Interviewer: A lysine on one helix of the target, an ABM domain-containing protein, meets both a loop and the third helix of a 75-residue minibinder.

The target sequence is: MIVRIVQMHFHAHLVADFETMFEEIKENIREQPGCQLLELYQGADDAQTFFTYSYWESEADLNNYRHSTLFKEIWPKTKALFDRKPIAHTVNKIHSLK

The starting binder is: MSIEEFKEEMEEVLKNDGPEELKKAQELLEEMDDFAYANGFADDSKLSDEEYRKSKEFLAIKETFKAEIKKRLAQ

Predicted starting complex, target first:
């Protein structure tokens, strides 16, 4: 099980566009083979900052998604909305407490 | 092929609104996707600031042409 964390920052006037786009595509991402979780967070003190958290059964599944027709469709549109270069990490989940 | 060469070639292909031109434009979009992946444009966090700026420019151009092609396909 691996976790992909992506930190994004959007132009203030494009936040609503991102939110609308994510609402349209979130289920398509969640349904990708090997995807186990998809969460979107917004900064509590910065409305322009967002994080996605996604769980994947394997790095191969994550890479398959990132080369998919779906990803090729959505990422360029998302990238056009950024006002800063995104920061991304692929990490292992070491502990998980309910 | 450079970003400008892709743009010029796509503009030339889209001068005419026929099925063969549209097919060629779709093939060129696939070449632009291949170029983007070969240059790591989908993996933004690993790009230098200059590479990131170029990647945004290239993908914006690609999205403009993609929207035009989609519009013609719907006609």
């Amino acid at each position: 099980m691996i976790v992909r964390i992506v930190q994004m920052h959007f132009h203030a006037h494009l936040v609503a566009d991102f939110e609308t786009m994510f609402e349209e595509i979130k289920e398509n991402i969640r349904e990708q083979p090997g995807c186990q979780l998809l969460e979107l967070y917004q900064g509590a003190d910065d409305a322009q900052t967002f994080f996605t958290y996604s769980y994947w059964e394997s790095e191969a599944d994550l890479n398959n998604y990132r080369h998919s027709t779906l990803f090729k469709e959505i990422w360029p549109k998302t990238k056009a909305l950024f006002d800063r270069k995104p920061i991304a990490h692929t990490v292992n989940k070491i502990h998980s407490l309910k | 092929m450079s970003i400008e060469e892709f743009k010029e070639e796509m503009e030339e292909v889209l001068k005419n609104d026929g099925p063969e031109e549209l097919k060629k434009a779709q093939e060129l979009l696939e070449e632009m996707d291949d170029f983007a992946y070969a240059n790591g444009f989908a993996d933004d966090s690993k790009l230098s600031d200059e590479e990131y700026r170029k990647s945004k420019e290239f993908l914006a151009i690609k999205e403009t042409f993609k929207a035009e092609i989609k519009k013609r396909l719907a006609q």

How are its mutants judged?

Designer: Structures and outcomes alike are computed, and none has been checked by experiment. Each mutant is made from the incumbent, the best design so far, and compared with it. Only improvements carry forward.

Interviewer: What does S45K/L59E do?

Designer: The binder's loop residue Ser45 rests against target Ile87, and Leu59, in helix 3, against target Pro76 and Lys79. The modelled interaction gets weaker. The mutant cannot be placed reliably, so contacts offer no explanation, and either mutation could be responsible.

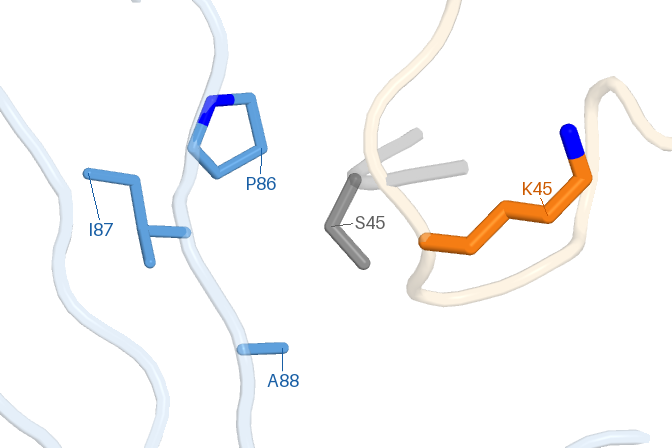
S45K is overlaid on the earlier pose, with the old side chain gray, the new one orange, and target Pro86, Ile87 and Ala88 blue. Only one of the repeated predictions is pictured each time, with dashes for its possible hydrogen bonds; the text counts only contacts that most of the models share.

Interviewer: And L59G alone?

Designer: That removes the leucine side chain lying against target Pro76 and Lys79. The modelled interaction gets much stronger, making this the incumbent. Glycine only grazes Pro76, while binder Lys62 gains a hydrogen bond to the backbone of target Lys72. Some contacts are lost, but less bulk may let the helix settle better.

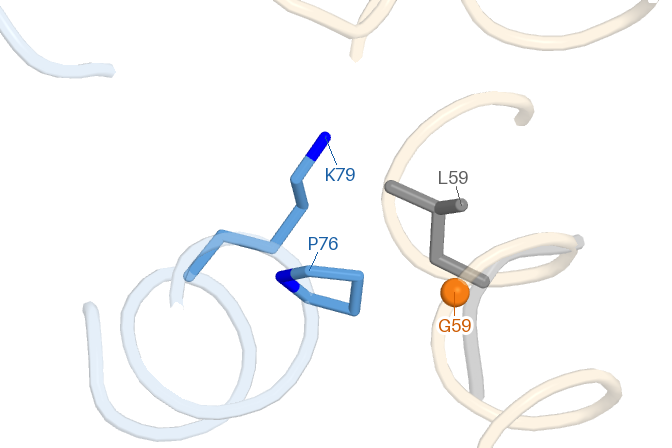
L59G is shown with target Pro76 and Lys79.

Interviewer: What about K56Q, a turn away?

Designer: Binder Lys56 touches target Lys79 and hydrogen-bonds to the backbone of target Phe82. The mutation is predicted to be strongly deleterious. Glutamine bonds to the Lys79 backbone instead, apparently a poor exchange in this particular background.

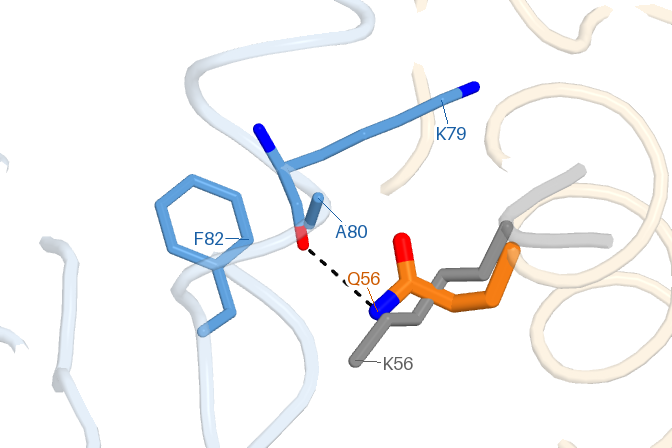
K56Q appears beside target Lys79, Ala80 and Phe82.

Interviewer: How does A42G fare in the loop?

Designer: Binder Ala42 brushes target Arg66, Phe71 and Trp75. With glycine, the modelled interaction weakens, despite a backbone hydrogen bond to that arginine. Extra loop flexibility may be the cost.

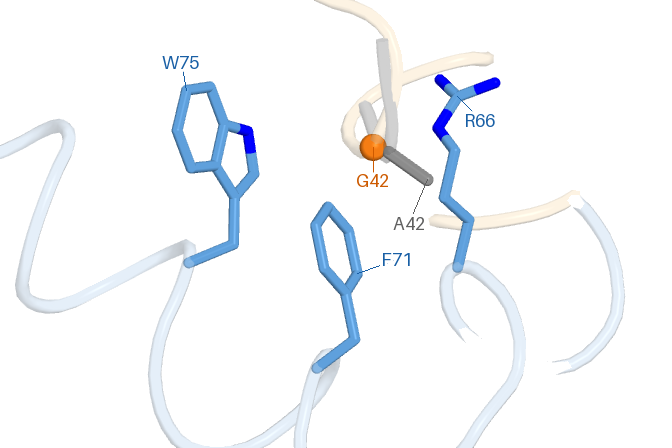
A42G is drawn with target Arg66, Phe71 and Trp75.

Interviewer: And F41Y/E63V?

Designer: The binder's Phe41, in the loop, hydrogen-bonds through its backbone to target Trp75 and Lys79, and its Glu63, in helix 3, touches target Pro76 and Lys77. The pair is predicted to be beneficial and joins L59G in the incumbent. Both positions keep their contacts. Valine may suit the nonpolar proline ring, but neither mutation can be credited separately.

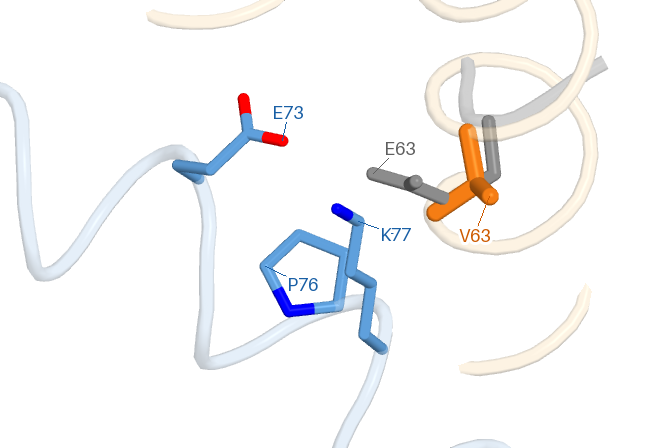
E63V is shown near target Glu73, Pro76 and Lys77.

Interviewer: What happens with Y52N/K56R?

Designer: Binder Tyr52, in helix 3, lies along target Arg84, Lys85 and Pro86 and bonds to the Arg84 backbone, while binder Lys56 bonds to target Phe82. The modelled interaction gets far weaker, with no dependable pose. Losing the aromatic surface could contribute, though the two effects are not separated.

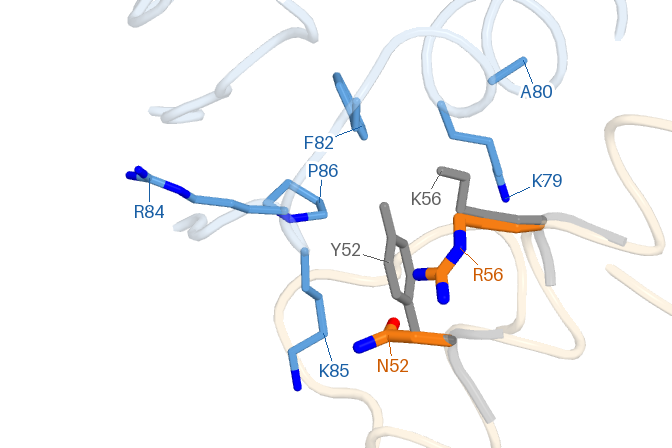
Y52N/K56R is overlaid on the earlier pose near target Lys79, Phe82, Arg84 and Pro86.

Interviewer: And D49L/K62R, in the same helix?

Designer: In this incumbent, binder Asp49 forms a salt bridge with target Lys85, and binder Lys62 bonds to the backbone of target Lys72. The prediction is strongly deleterious. Placement becomes uncertain, perhaps through the lost charge pair, perhaps through the bulkier arginine.

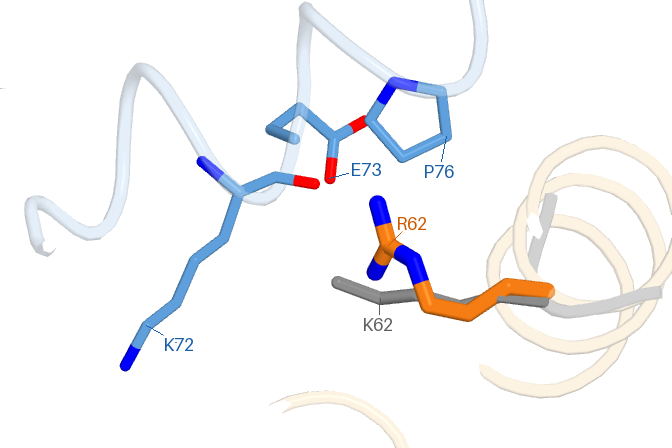
K62R is superimposed on the earlier pose beside target Lys72, Glu73 and Pro76.

Interviewer: What about S45I/L47D in the loop?

Designer: Binder Ser45 touches target Ile87 and Ala88, and the backbone of binder Leu47 hydrogen-bonds to target Lys85. The modelled interaction weakens sharply. No trustworthy arrangement emerges, and either the added bulk or the new charge might disturb the loop.

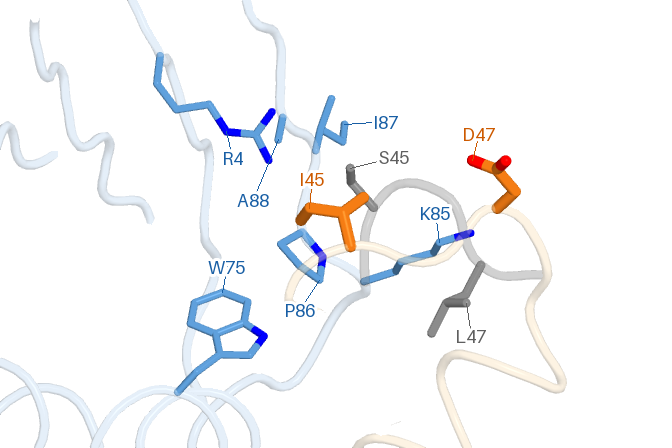
S45I/L47D appears with target Lys85, Pro86, Ile87 and Ala88.

Interviewer: How does K56M compare?

Designer: It replaces the lysine that touches target Lys79 and bonds to target Phe82, and is predicted to be highly deleterious. The pose is unresolved. Methionine has a similar shape but cannot donate a side-chain hydrogen bond, suggesting that a polar tip matters.

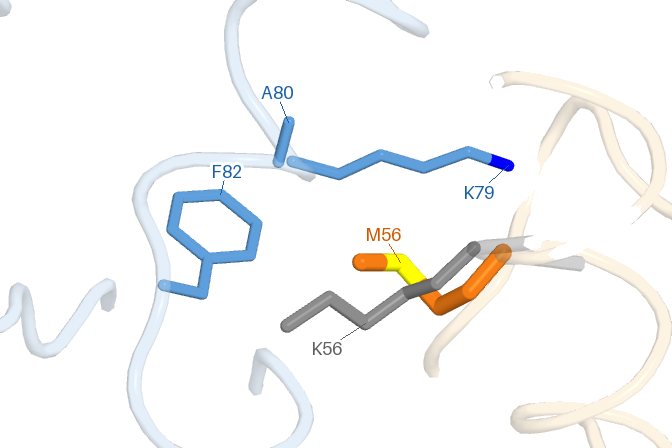
K56M is drawn beside target Lys79, Ala80 and Phe82.

Interviewer: And L47V?

Designer: Binder Leu47 meets target Lys85 through its backbone. Valine makes the modelled interaction much weaker and the placement unreliable. A backbone contact does not explain that, but valine's branching near the main chain may alter the loop's shape.

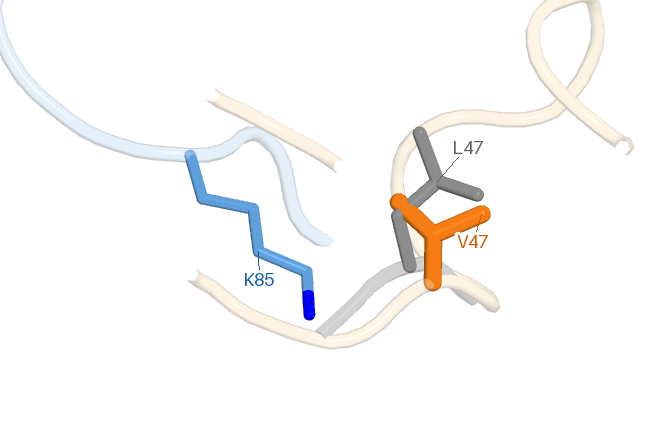
L47V is shown with target Lys85.

Interviewer: What does D33L/Y37F do in helix 2?

Designer: Binder Asp33 touches target Lys72. Binder Tyr37 rests against target Arg66, His67 and Lys72 and bonds to that arginine's backbone. Together the mutations are predicted to be strongly deleterious, leaving no credible pose. Phenylalanine lacks the hydrogen-bonding hydroxyl, although losing the acid beside a lysine could also matter.

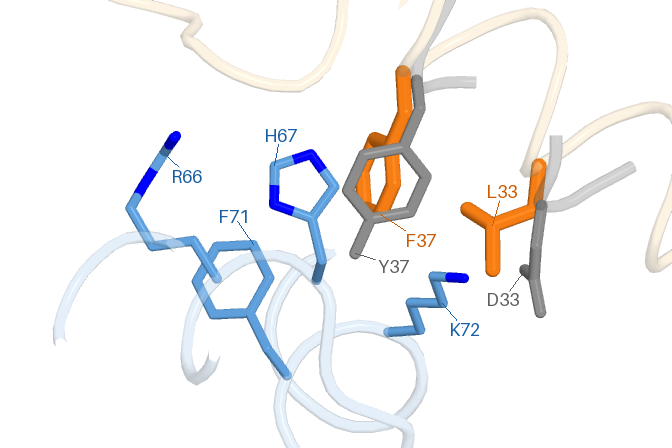
D33L/Y37F appears with target Arg66, His67, Phe71 and Lys72.

Interviewer: What about K56Q now that F41Y/E63V is present?

Designer: Binder Lys56 still contacts target Lys79 and Phe82. This time the mutation is predicted to be neutral, and the incumbent stays. Glutamine again bonds to the Lys79 backbone. Binder Ala42 and Asp43 gain contacts with target Arg66, which may compensate, though binder Tyr41 loses its bond to target Trp75. The effect seems to depend on the background.

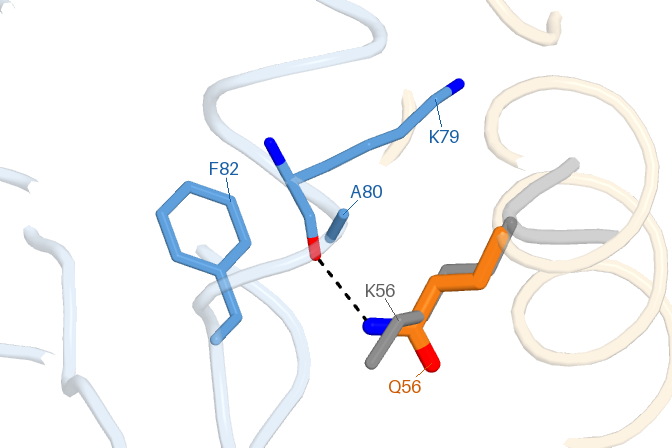
K56Q is shown against target Lys79, Ala80 and Phe82.

Interviewer: And Y52E?

Designer: Binder Tyr52 covers the target loop from Arg84 to Pro86. The modelled interaction gets far weaker, and the binder's position is uncertain. Although that loop is basic, an acid apparently cannot replace the ring and its hydroxyl.

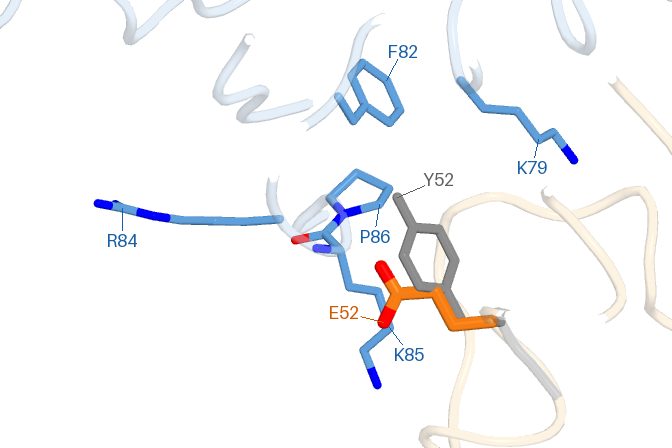
Y52E is overlaid on the earlier pose near target Arg84, Lys85 and Pro86.

Interviewer: What happens with D44S?

Designer: The binder's loop residue Asp44 hydrogen-bonds to target Trp75, forms a salt bridge with target Lys79, and nestles against both and Pro86. Serine is predicted to be strongly deleterious. It keeps the Trp75 bond and Pro86 contact but loses Lys79, while binder Tyr41 and Tyr52 lose hydrogen bonds. The charge pair probably organizes its surroundings.

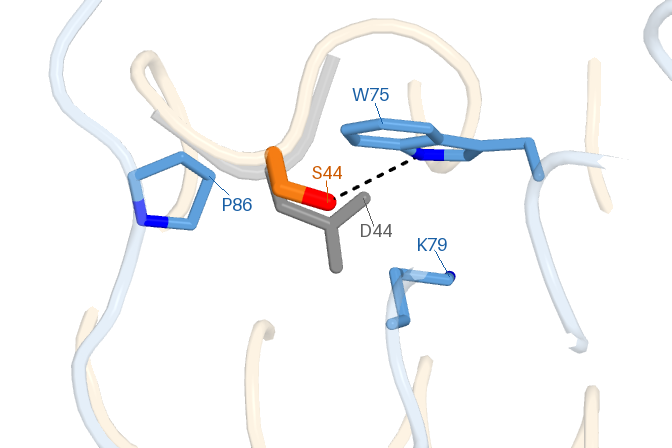
D44S is drawn with target Trp75, Lys79 and Pro86.

Interviewer: And next door, D43Q?

Designer: Binder Asp43 pairs with target Arg4. The modelled interaction weakens greatly. Glutamine finds no lasting partner, the pose shifts, and binder Tyr41 loses its bond to target Trp75. The negative charge likely helps position the loop.

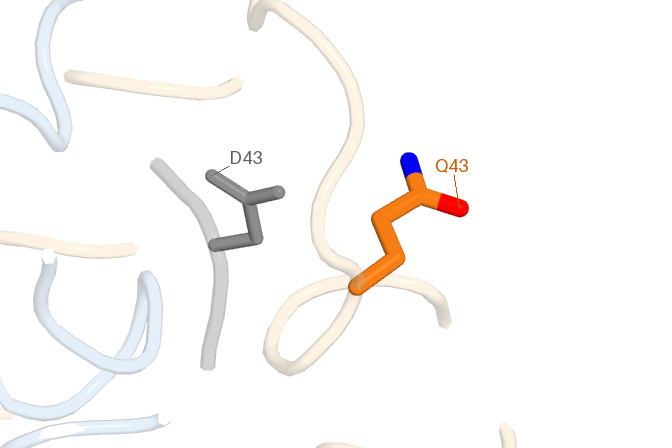
D43Q is shown with the old binder laid onto the new pose.

Interviewer: How about K66R?

Designer: The binder's Lys66, in helix 3, forms a salt bridge with target Glu73. The modelled interaction gets stronger, and this becomes the incumbent. The new arginine rests against Glu73 without a salt bridge. Elsewhere, binder Ala42 and Asp43 engage the target's own Arg66, while binder Tyr41 and Lys62 lose hydrogen bonds. The same gains accompany the neutral K56Q, so contacts do not fully explain the improvement.

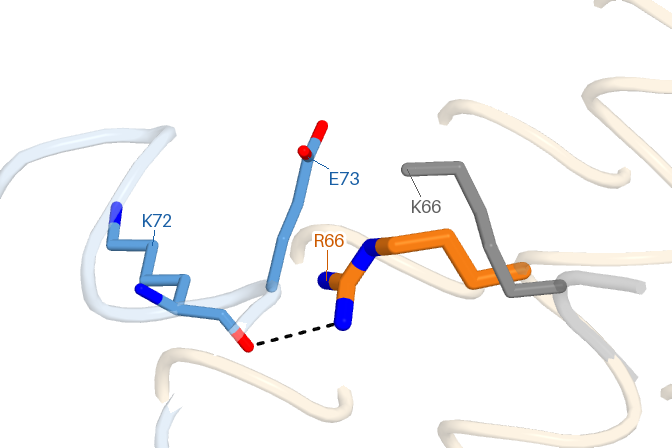
K66R appears beside target Lys72 and Glu73.

Interviewer: What does D44T do?

Designer: Binder Asp44 still sits among target Trp75, Lys79 and Pro86, paired with the lysine. Threonine is predicted to be highly deleterious. It retains the packing and the Trp75 bond but not the salt bridge, and binder Tyr37 and Tyr41 lose contacts. As with serine, the missing charge is the likely cause.

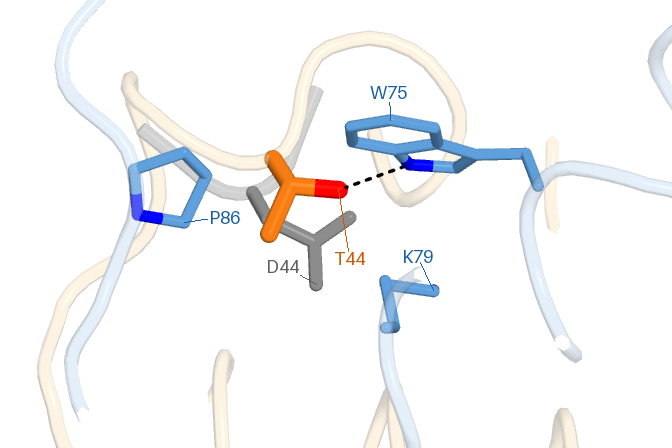
D44T is shown among target Trp75, Lys79 and Pro86.

Interviewer: And G59N?

Designer: Binder Gly59 scarcely reaches target Pro76. With asparagine, the modelled interaction gets much weaker. The side chain touches target Pro76 and Lys79 and bonds to the proline's backbone, but target Lys77 loses contact with binder Val63 and lies near the like-charged binder Lys70. As with leucine, a side chain here may keep the helix from seating well.

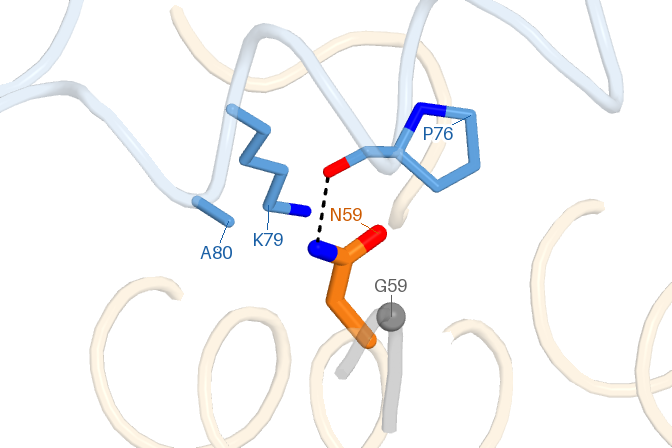
G59N is drawn with target Pro76, Lys79 and Ala80.

Interviewer: Which design ranks highest overall?

Designer: The one carrying F41Y/L59G/E63V/K66R. Its modelled interaction is much stronger than the starting binder's, and its interface is predicted with confidence.

Its sequence is: MSIEEFKEEMEEVLKNDGPEELKKAQELLEEMDDFAYANGYADDSKLSDEEYRKSKEFGAIKVTFRAEIKKRLAQ

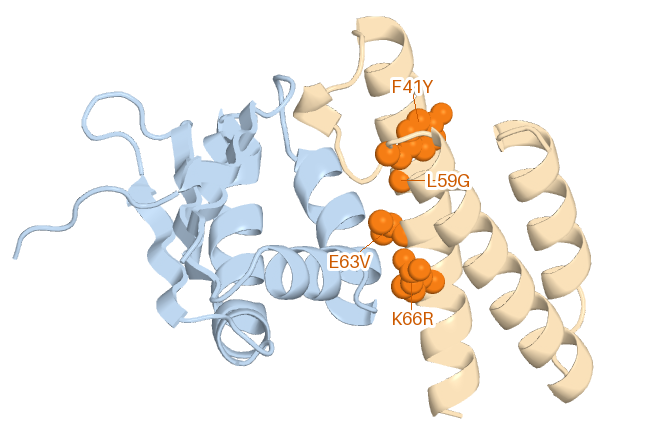
The final complex shows the target in pale blue and the binder in pale orange, with side chains that differ from the start as orange spheres.

Interviewer: So what does this target want from a binder?

Designer: The predictions favor an acidic binder loop facing this basic site, with Asp44 paired to target Lys79 beside Trp75, and Asp43 within reach of target Arg4 or Arg66. In that loop they also prefer Ala42 to glycine and Leu47 to valine.

Along binder helix 3, they favor Tyr52 against target Arg84 to Pro86, a hydrogen-bond donor at 56, most dependably lysine, glycine at 59 opposite target Pro76, and arginine at 66 beside target Glu73. Support for binder Tyr41 and Val63, and for keeping Tyr37, comes only from paired mutations.

They disfavor neutralizing the loop's acids at 43 and 44, removing the ring at 52, making 56 nonpolar, or filling the space at 59, even with a side chain that adds contacts.